Comparing antibody variants against KhpA

The target is the bacterial RNA-binding protein KhpA: MEKELVAYVAQALVDNPEAVEVAVIEGEKSTILELRVAPDDIGKVIGKHGRIAKSLRTILSAASTKSGKRVVLEILD

The starting antibody Fv, numbered sequentially along each chain, is: VH: QVQLVQSGAEVKKPGASVKVSCKASGYNFRHFPIHWVRQAPGQGLEWMGYIHVLFDEIKYNEKFKGKATMTSDTSASTAYMELSSLRSDDTAVYYCARGALALIDRLDYWGQGTTVTVSS VL: DIVMTQSPSTLSASVGDRVTITCKASQSIGFDLAWYQQKPGKAPKLLISDASVLRSGVPSRFSGSGSGTEFTLTISSLQPDDFATYFCQQADDTPVTFGQGTKLEIK

Co-folded model of the target and the binder:
Amino acid sequence: MEKELVAYVAQALVDNPEAVEVAVIEGEKSTILELRVAPDDIGKVIGKHGRIAKSLRTILSAASTKSGKRVVLEILD
Amino acid sequence: QVQLVQSGAEVKKPGASVKVSCKASGYNFRHFPIHWVRQAPGQGLEWMGYIHVLFDEIKYNEKFKGKATMTSDTSASTAYMELSSLRSDDTAVYYCARGALALIDRLDYWGQGTTVTVSS
Amino acid sequence: DIVMTQSPSTLSASVGDRVTITCKASQSIGFDLAWYQQKPGKAPKLLISDASVLRSGVPSRFSGSGSGTEFTLTISSLQPDDFATYFCQQADDTPVTFGQGTKLEIK
């Protein structure tokens, strides 16, 4: 669910949606979603002052309270 | 592997200036901000600001505006911090550190630190 | 500015002990908290981000918890390599601020 949400939002923001990849890494207290995009799209998912990335992390935090296990977004270079 | 290598220790007199360098390697310099953090002797960590080449953005802690000037040379993958009008209370270790792709997150790699000593 | 207050300032413990360090924020910072370890003469090392996410290469005896205004760093079974100073850092707003540090000493 959260993986698909991140992928969908990232694909809507970037110039090369086909390069969007989201990997899931399960930890004990959290699930880490690793987002990769084309290099020239990195700024589009971060946004000025980190506002887009921060908004995504806030949405994922709100969604993950139902699962009881925190979902954390990592944007990878 | 990610590495930040800072310029060597400096001893300065009050009123002088110093420019500390931070050479980055092992990653795309443009994509990650470089933060500067100082640590006075026996004290904690104090954030000075960051420079982020991708967004053409520099953010200073208000405390250091007018004291610190941050610049970069992207072709050399190097960030700089210049301290002006040095005073004895500017004596500290100055660290550069790489921030996450989100601008105000964690500092995952740190330089070795540059000791600046200001004495009369 | 968001003030980060750590407790205790100094903690004496023995190898094998369970150790807990607390960090309080002057306002809610959600999960935007990092923990660092610093040994004398060395740069800080990132241990934990987002309050609870253990960074790669950090031993699993380290864990973090909390949200909002109160956060803890726990070392489940203290090892000789763990004697150092620990700092928390909020990443919610600028200026970025650190706690004053907790020195973990051998008993």
């Amino acid at each position: 669910m959260e993986k698909e949400l991140v992928a969908y939002v990232a694909q809507a923001l970037v110039d090369n949606p086909e390069a969007v990849e989201v990997a899931v890494i399960e930890g004990e207290k959290s699930t880490i979603l690793e987002l990769r995009v084309a290099p020239d799209d990195i700024g589009k998912v971060i946004g000025k002052h980190g506002r887009i990335a921060k908004s995504l992390r806030t949405i994922l935090s709100a969604a993950s309270t139902k699962s009881g296990k925190r979902v954390v977004l990592e944007i990878l270079d | 592997q990610v590495q930040l290598v800072q310029s060597g220790a400096e001893v300065k007199k009050p009123g002088a200036s110093v420019k500390v360098s931070c050479k980055a390697s092992g990653y795309n310099f443009r994509h990650f901000p470089i933060h500067w953090v100082r640590q006075a002797p026996g004290q904690g960590l104090e954030w000075m600001g960051y420079i982020h080449v991708l967004f053409d953005e520099i953010k200073y802690n208000e405390k250091f505006k007018g004291k610190a000037t941050m610049t970069s040379d992207t072709s050399a993958s190097t960030a700089y911090m210049e301290l002006s009008s040095l005073r004895s209370d500017d004596t500290a270790v100055y660290y550069c550190a790489r921030g996450a792709l989100a601008l105000i997150d964690r500092l995952d790699y740190w330089g070795q630190g540059t000791t600046v000593t200001v004495s009369s | 500015d968001i003030v980060m207050t750590q407790s205790p300032s100094t903690l004496s413990a023995s190898v094998g002990d369970r150790v807990t360090i607390t960090c309080k924020a002057s306002q809610s910072i959600g999960f935007d908290l990092a923990w660092y370890q610093q040994k004398p003469g060395k740069a800080p090392k990132l241990l934990i981000s987002d309050a609870s996410v253990l960074r790669s290469g950090v031993p699993s005896r380290f864990s973090g918890s909390g949200s909002g205004t109160e956060f803890t760093l726990t070392i489940s079974s203290l090892q000789p390599d763990d004697f150092a100073t620990y700092f928390c850092q909020q990443a919610d707003d600028t200026p970025v601020t650190f706690g004053q540090g907790t020195k973990l000493e051998i008993k």

All structures, and all judgments of whether an edit strengthens, weakens or preserves binding, are computed rather than measured.

The first variant carries VL F31D, and its predicted affinity is far lower than that of the start. VL Phe31 rests against KhpA Arg70, whereas the aspartate version cannot be placed reliably on the target. A ring lying along this arginine seems more useful than an opposite charge. The start remains the current lead.

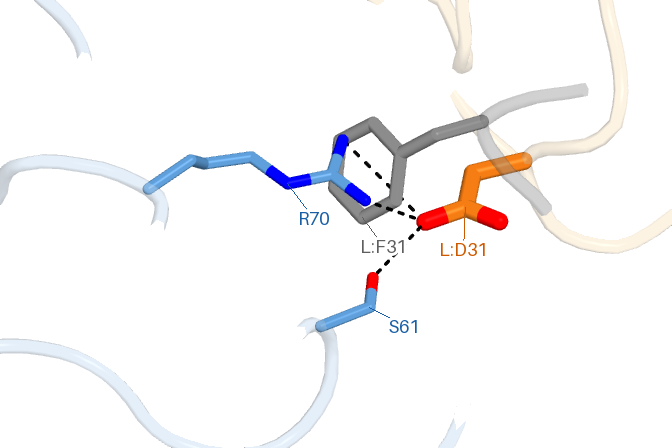
VL F31D near KhpA Ser61 and Arg70, with the old side chain gray, the new one orange and target residues blue. These views use one predicted model apiece and draw its polar contacts as dashes; the text counts only contacts that most of the models share.

Next come VH N28D and VH F32L, with a negative predicted effect. VH position 28 only grazes KhpA Asp77 either way, but Leu32 loses the packing that Phe32 has against that aspartate. A new hydrogen bond from VH His31 to the backbone of KhpA Pro39 apparently cannot compensate, and both edits are dropped.

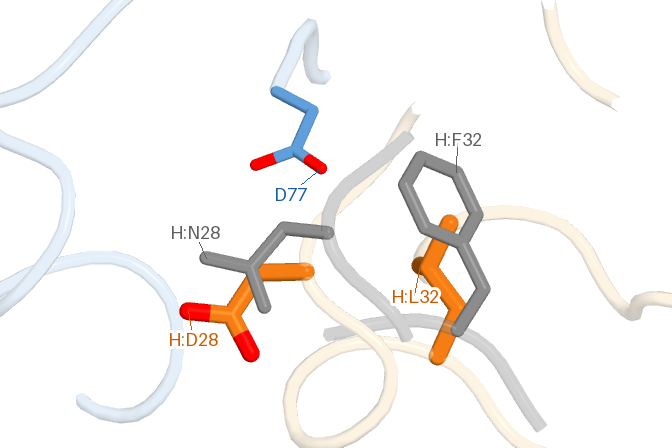
VH N28D and F32L beside KhpA Asp77.

With VH L54Y and VH I104L, predicted affinity is about the same. The larger VH Tyr54 sits against KhpA Gly43, which the leucine only brushes, while VH position 104 has no lasting target contact in either form. Added contact need not bring a gain, and neither edit is kept.

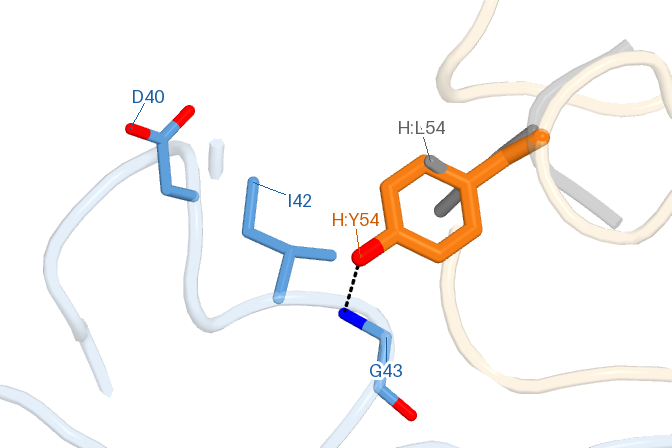
VH L54Y near KhpA Asp40, Ile42 and Gly43.

Pairing VH E57Y with VL V53Y has a strongly negative predicted effect. In the current lead, VH Glu57 hydrogen-bonds to KhpA His49 and VL Val53 touches KhpA Val72. Tyrosine may be too bulky at either site, but the variant gives no dependable structure to show which, and it is discarded.

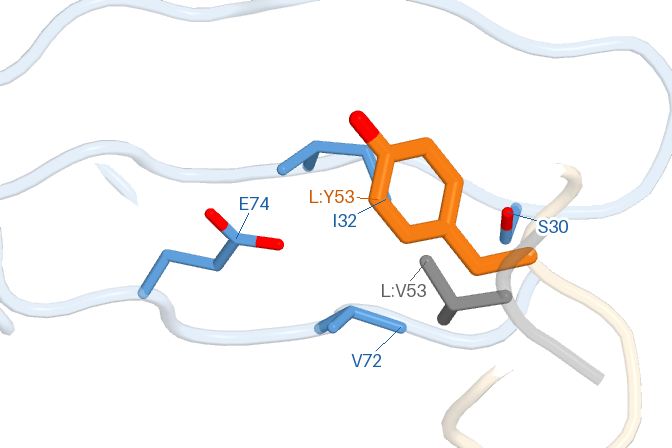
VL V53Y near KhpA Ser30, Ile32, Val72 and Glu74.

When VH E57Y is combined with VL D50F, predicted affinity is far lower and the binding mode is uncertain. VL Asp50 lies near the like charge of KhpA Glu74, but it also forms a salt bridge with the target's Arg57, makes a backbone hydrogen bond with Arg70 and touches Val72. Phenylalanine cannot keep that bridge, though VH Tyr57 could equally be responsible. The current lead stands.

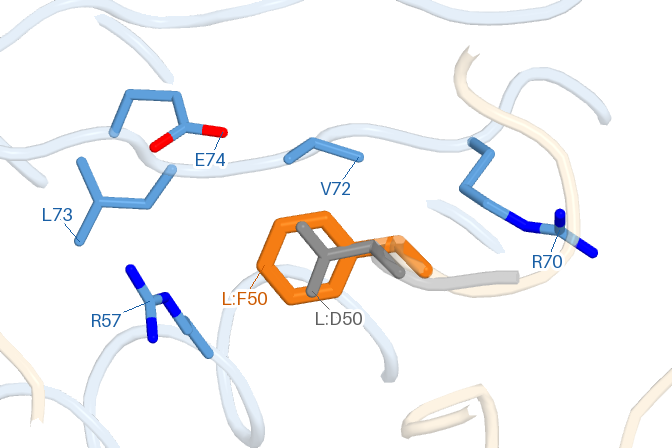
VL D50F among KhpA Arg57, Arg70, Val72 and Glu74.

VL D92E leaves predicted affinity essentially unchanged. VL Asp92 holds KhpA Lys54 through a salt bridge and a backbone hydrogen bond, while the longer glutamate hardly contacts it. This pairing therefore seems to contribute little, and the edit is not adopted.

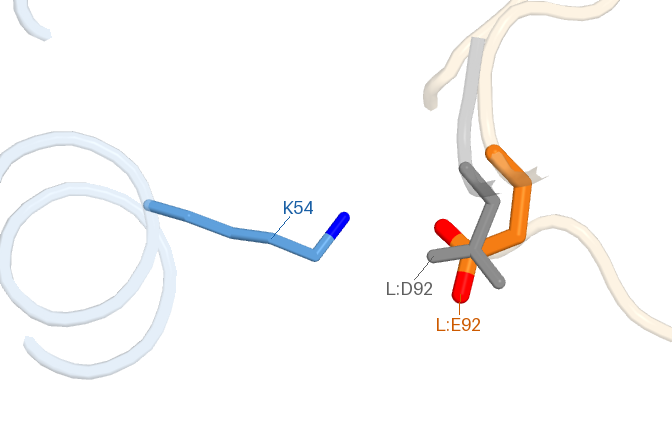
VL D92E beside KhpA Lys54.

For VH F32K, the predicted effect is strongly negative. Lysine might seem a natural partner for KhpA Asp77, which VH Phe32 leans on, yet no trustworthy complex emerges. The ring may supply packing or support the shape of its own loop, and it stays.

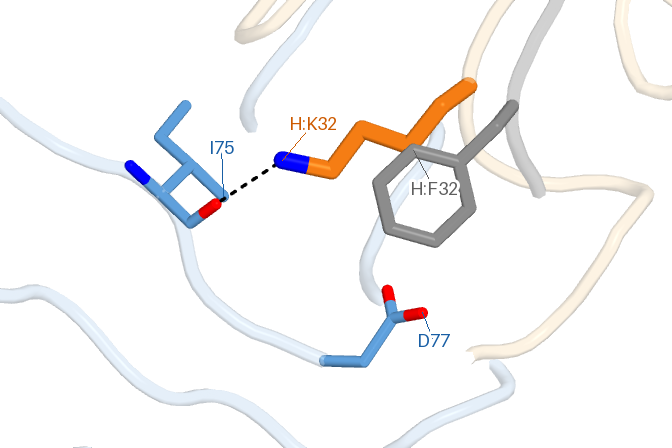
VH F32K near KhpA Ile75 and Asp77.

VL S49I with VL D50L gives far lower predicted affinity and is rejected. VL Ser49, a framework residue, only skims KhpA Glu74, while removing VL Asp50 gives up the salt bridge to KhpA Arg57. The variant's placement is unreliable, but two hydrophobic side chains plausibly suit this charged patch poorly.

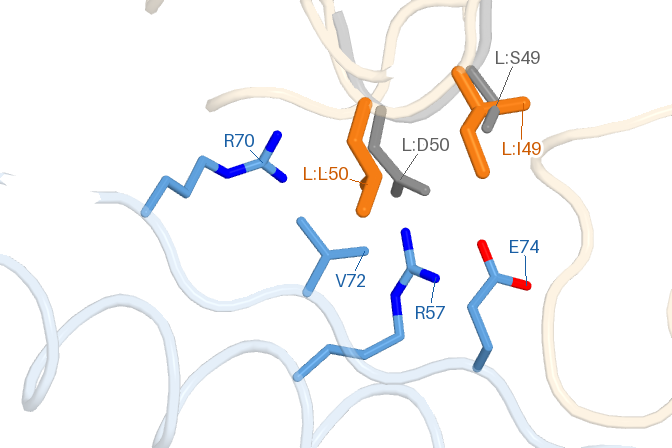
VL S49I and D50L laid onto the earlier design's pose, near KhpA Arg57, Arg70, Val72 and Glu74.

VH F55T and VH E57N together have a positive predicted effect. VH Phe55 covers KhpA Gly43, Ile46, Gly47 and Lys48, whereas threonine just reaches Gly43. VH Asn57 keeps the hydrogen bond to KhpA His49 and adds packing there. VH Leu54, Leu101 and Leu103 gain contact with KhpA Ile42, Asp77 and Ile46, respectively, although VL Val53 slips off KhpA Val72. Removing the ring may let neighboring residues settle closer, but neither edit is tested alone. This variant becomes the current lead.

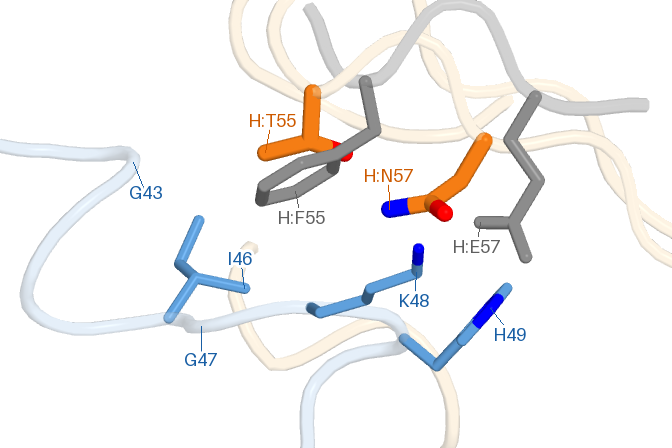
VH F55T and E57N near KhpA Gly43, Ile46, Gly47, Lys48 and His49.

Predicted affinity is lower with VH F32G and VH N57E. VH Glu57 adds a hydrogen bond to the backbone of KhpA His49, and VH His31 gains contact with KhpA Pro39, but glycine loses the packing on KhpA Asp77. Given the other replacements of VH Phe32, the missing ring is the likelier cause. The variant is set aside.

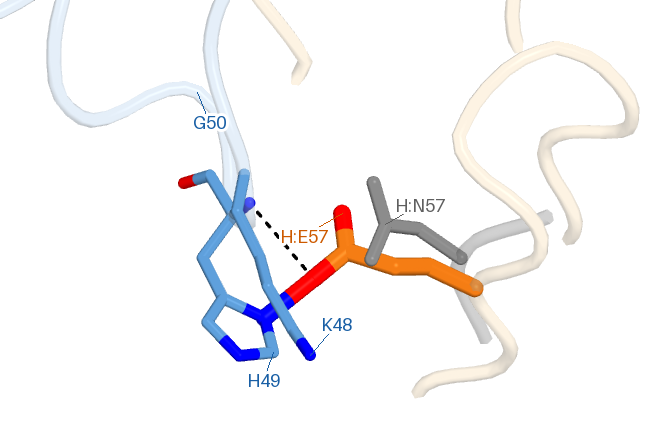
VH N57E near KhpA Lys48, His49 and Gly50.

Combining VH N57E with VL V53L yields higher predicted affinity. VH Glu57 still lies against KhpA His49, now hydrogen-bonding to its backbone. VL Leu53 presses on KhpA Val72, which the shorter valine only grazes. These contacts may outweigh losses elsewhere, including the salt bridge from VH Asp105 to KhpA Arg57. Both edits enter the current lead, with their separate contributions unknown.

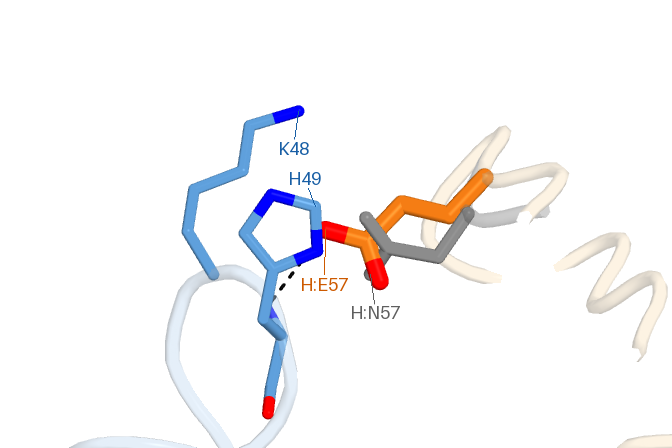
VH N57E beside KhpA Lys48 and His49.

The single edit VH L103N has a strongly positive predicted effect. Leucine contacts KhpA Ile46 and His49, whereas asparagine lies against KhpA Arg57. The adjacent VH Ala102 gains a backbone hydrogen bond with that arginine and nestles against the target's strand residues Leu73 and Glu74. This new seating of CDR-H3, the third VH binding loop, appears to be worth more than the salt bridges lost from VL Asp32 and Asp50 to KhpA Lys54 and Arg57, respectively. The edit is carried forward.

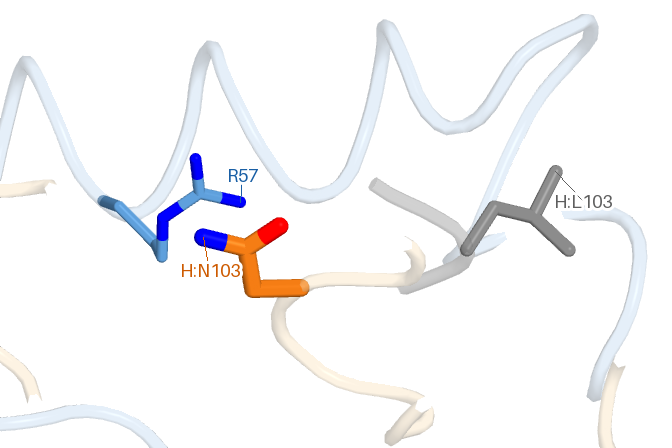
VH L103N beside KhpA Arg57, with the earlier binder laid onto the variant's pose.

With VH L101I and VL F31G, predicted affinity is lower. VH Ile101 retains the contacts with KhpA Ile46, Ile75 and Asp77 and adds Ile42. VL Gly31, however, gives up the ring's packing on KhpA Ser61 and Arg70. That loss probably dominates, despite a new backbone hydrogen bond from VL Gly66 to the same arginine. Neither edit is retained.

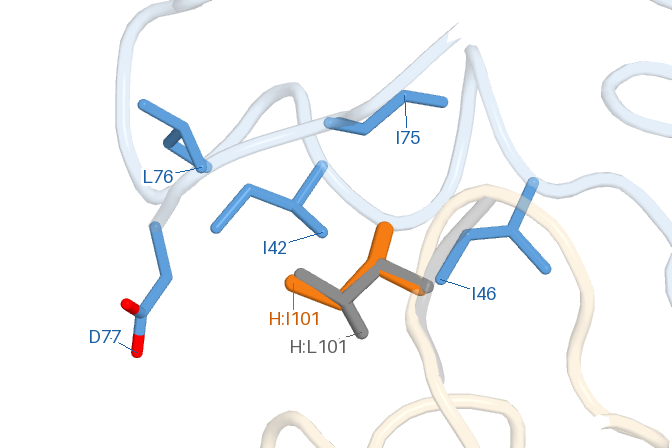
VH L101I among KhpA Ile42, Ile46, Ile75, Leu76 and Asp77.

The predicted effect of VH H52Y with VL L53V is roughly neutral. VH Tyr52 packs against KhpA Ile46, which histidine scarcely reaches, while VL Val53 keeps contact with KhpA Val72 but loses Ile32. A gain and a loss may cancel, or both may be minor. The current lead is unchanged.

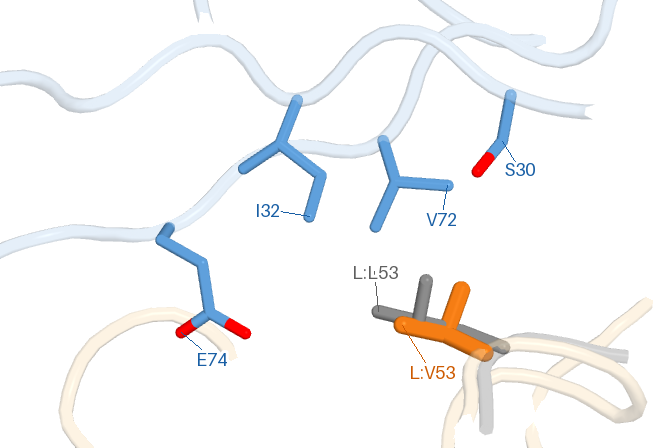
VL L53V near KhpA Ser30, Ile32, Val72 and Glu74.

VH H31L with VH N103L gives far lower predicted affinity. VH Leu31 still touches KhpA Ile42 and Asp77 but lacks histidine's hydrogen bond to the aspartate. VH Leu103 returns to KhpA Ile46 and His49, and VH Ala102 loses its hold on KhpA Arg57 and Leu73, even as the two VL salt bridges return. Undoing the CDR-H3 arrangement likely explains much of the drop, and the variant is discarded.

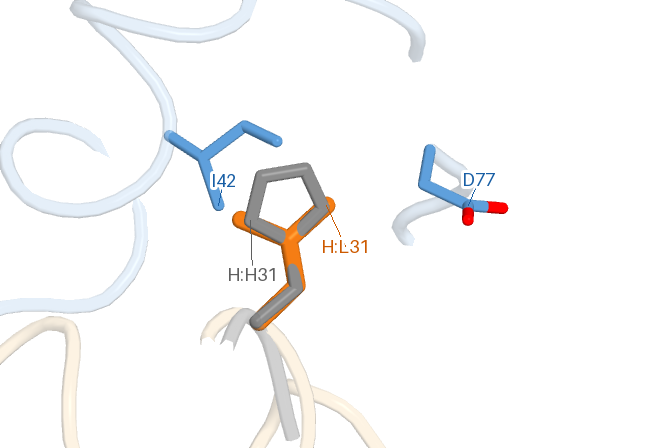
VH H31L beside KhpA Ile42 and Asp77.

The best design overall carries VH F55T, VH L103N and VL V53L, with VH position 57 back at glutamate. Its predicted affinity is far higher than that of the start, and its interface is modelled with confidence.

Its sequence is: VH: QVQLVQSGAEVKKPGASVKVSCKASGYNFRHFPIHWVRQAPGQGLEWMGYIHVLTDEIKYNEKFKGKATMTSDTSASTAYMELSSLRSDDTAVYYCARGALANIDRLDYWGQGTTVTVSS VL: DIVMTQSPSTLSASVGDRVTITCKASQSIGFDLAWYQQKPGKAPKLLISDASLLRSGVPSRFSGSGSGTEFTLTISSLQPDDFATYFCQQADDTPVTFGQGTKLEIK

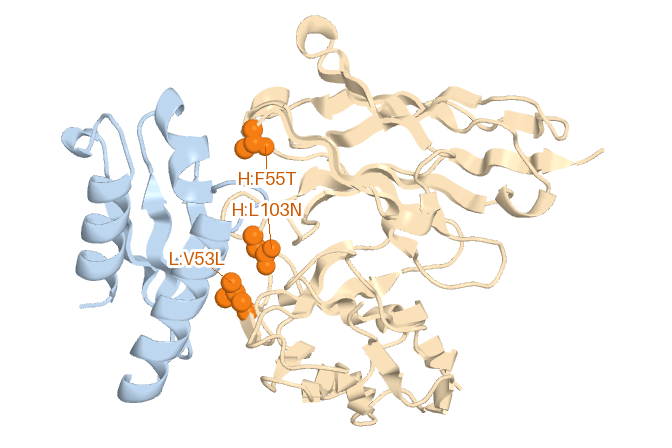
The final complex, with KhpA pale blue, the antibody pale orange and side chains that differ from the start as orange spheres.

Against KhpA, the predictions most clearly favor asparagine over leucine at VH 103, with VH Ala102 meeting the target's Arg57 and its strand from Leu73 to Ile75. Next to them, the hydrophobic VH Leu101 covers KhpA Ile46 and Ile75. The predictions also favor aromatic rings at VH 32 and VL 31, against KhpA Asp77 and Arg70, respectively.

Support from paired edits is less certain. It points to a small residue such as threonine at VH 55, a hydrogen-bonding glutamate or asparagine at VH 57 for KhpA His49, histidine at VH 31, aspartate at VL 50, and an aliphatic residue such as leucine at VL 53 for KhpA Val72. VH Arg106 and VL Arg55 form salt bridges with KhpA Glu74, though no variant tests them.

The predictions argue against trading either phenylalanine for a charge, even a seemingly complementary one, or for a smaller side chain. They also disfavor the combinations that make VL 50 hydrophobic or put tyrosine at VH 57 or VL 53.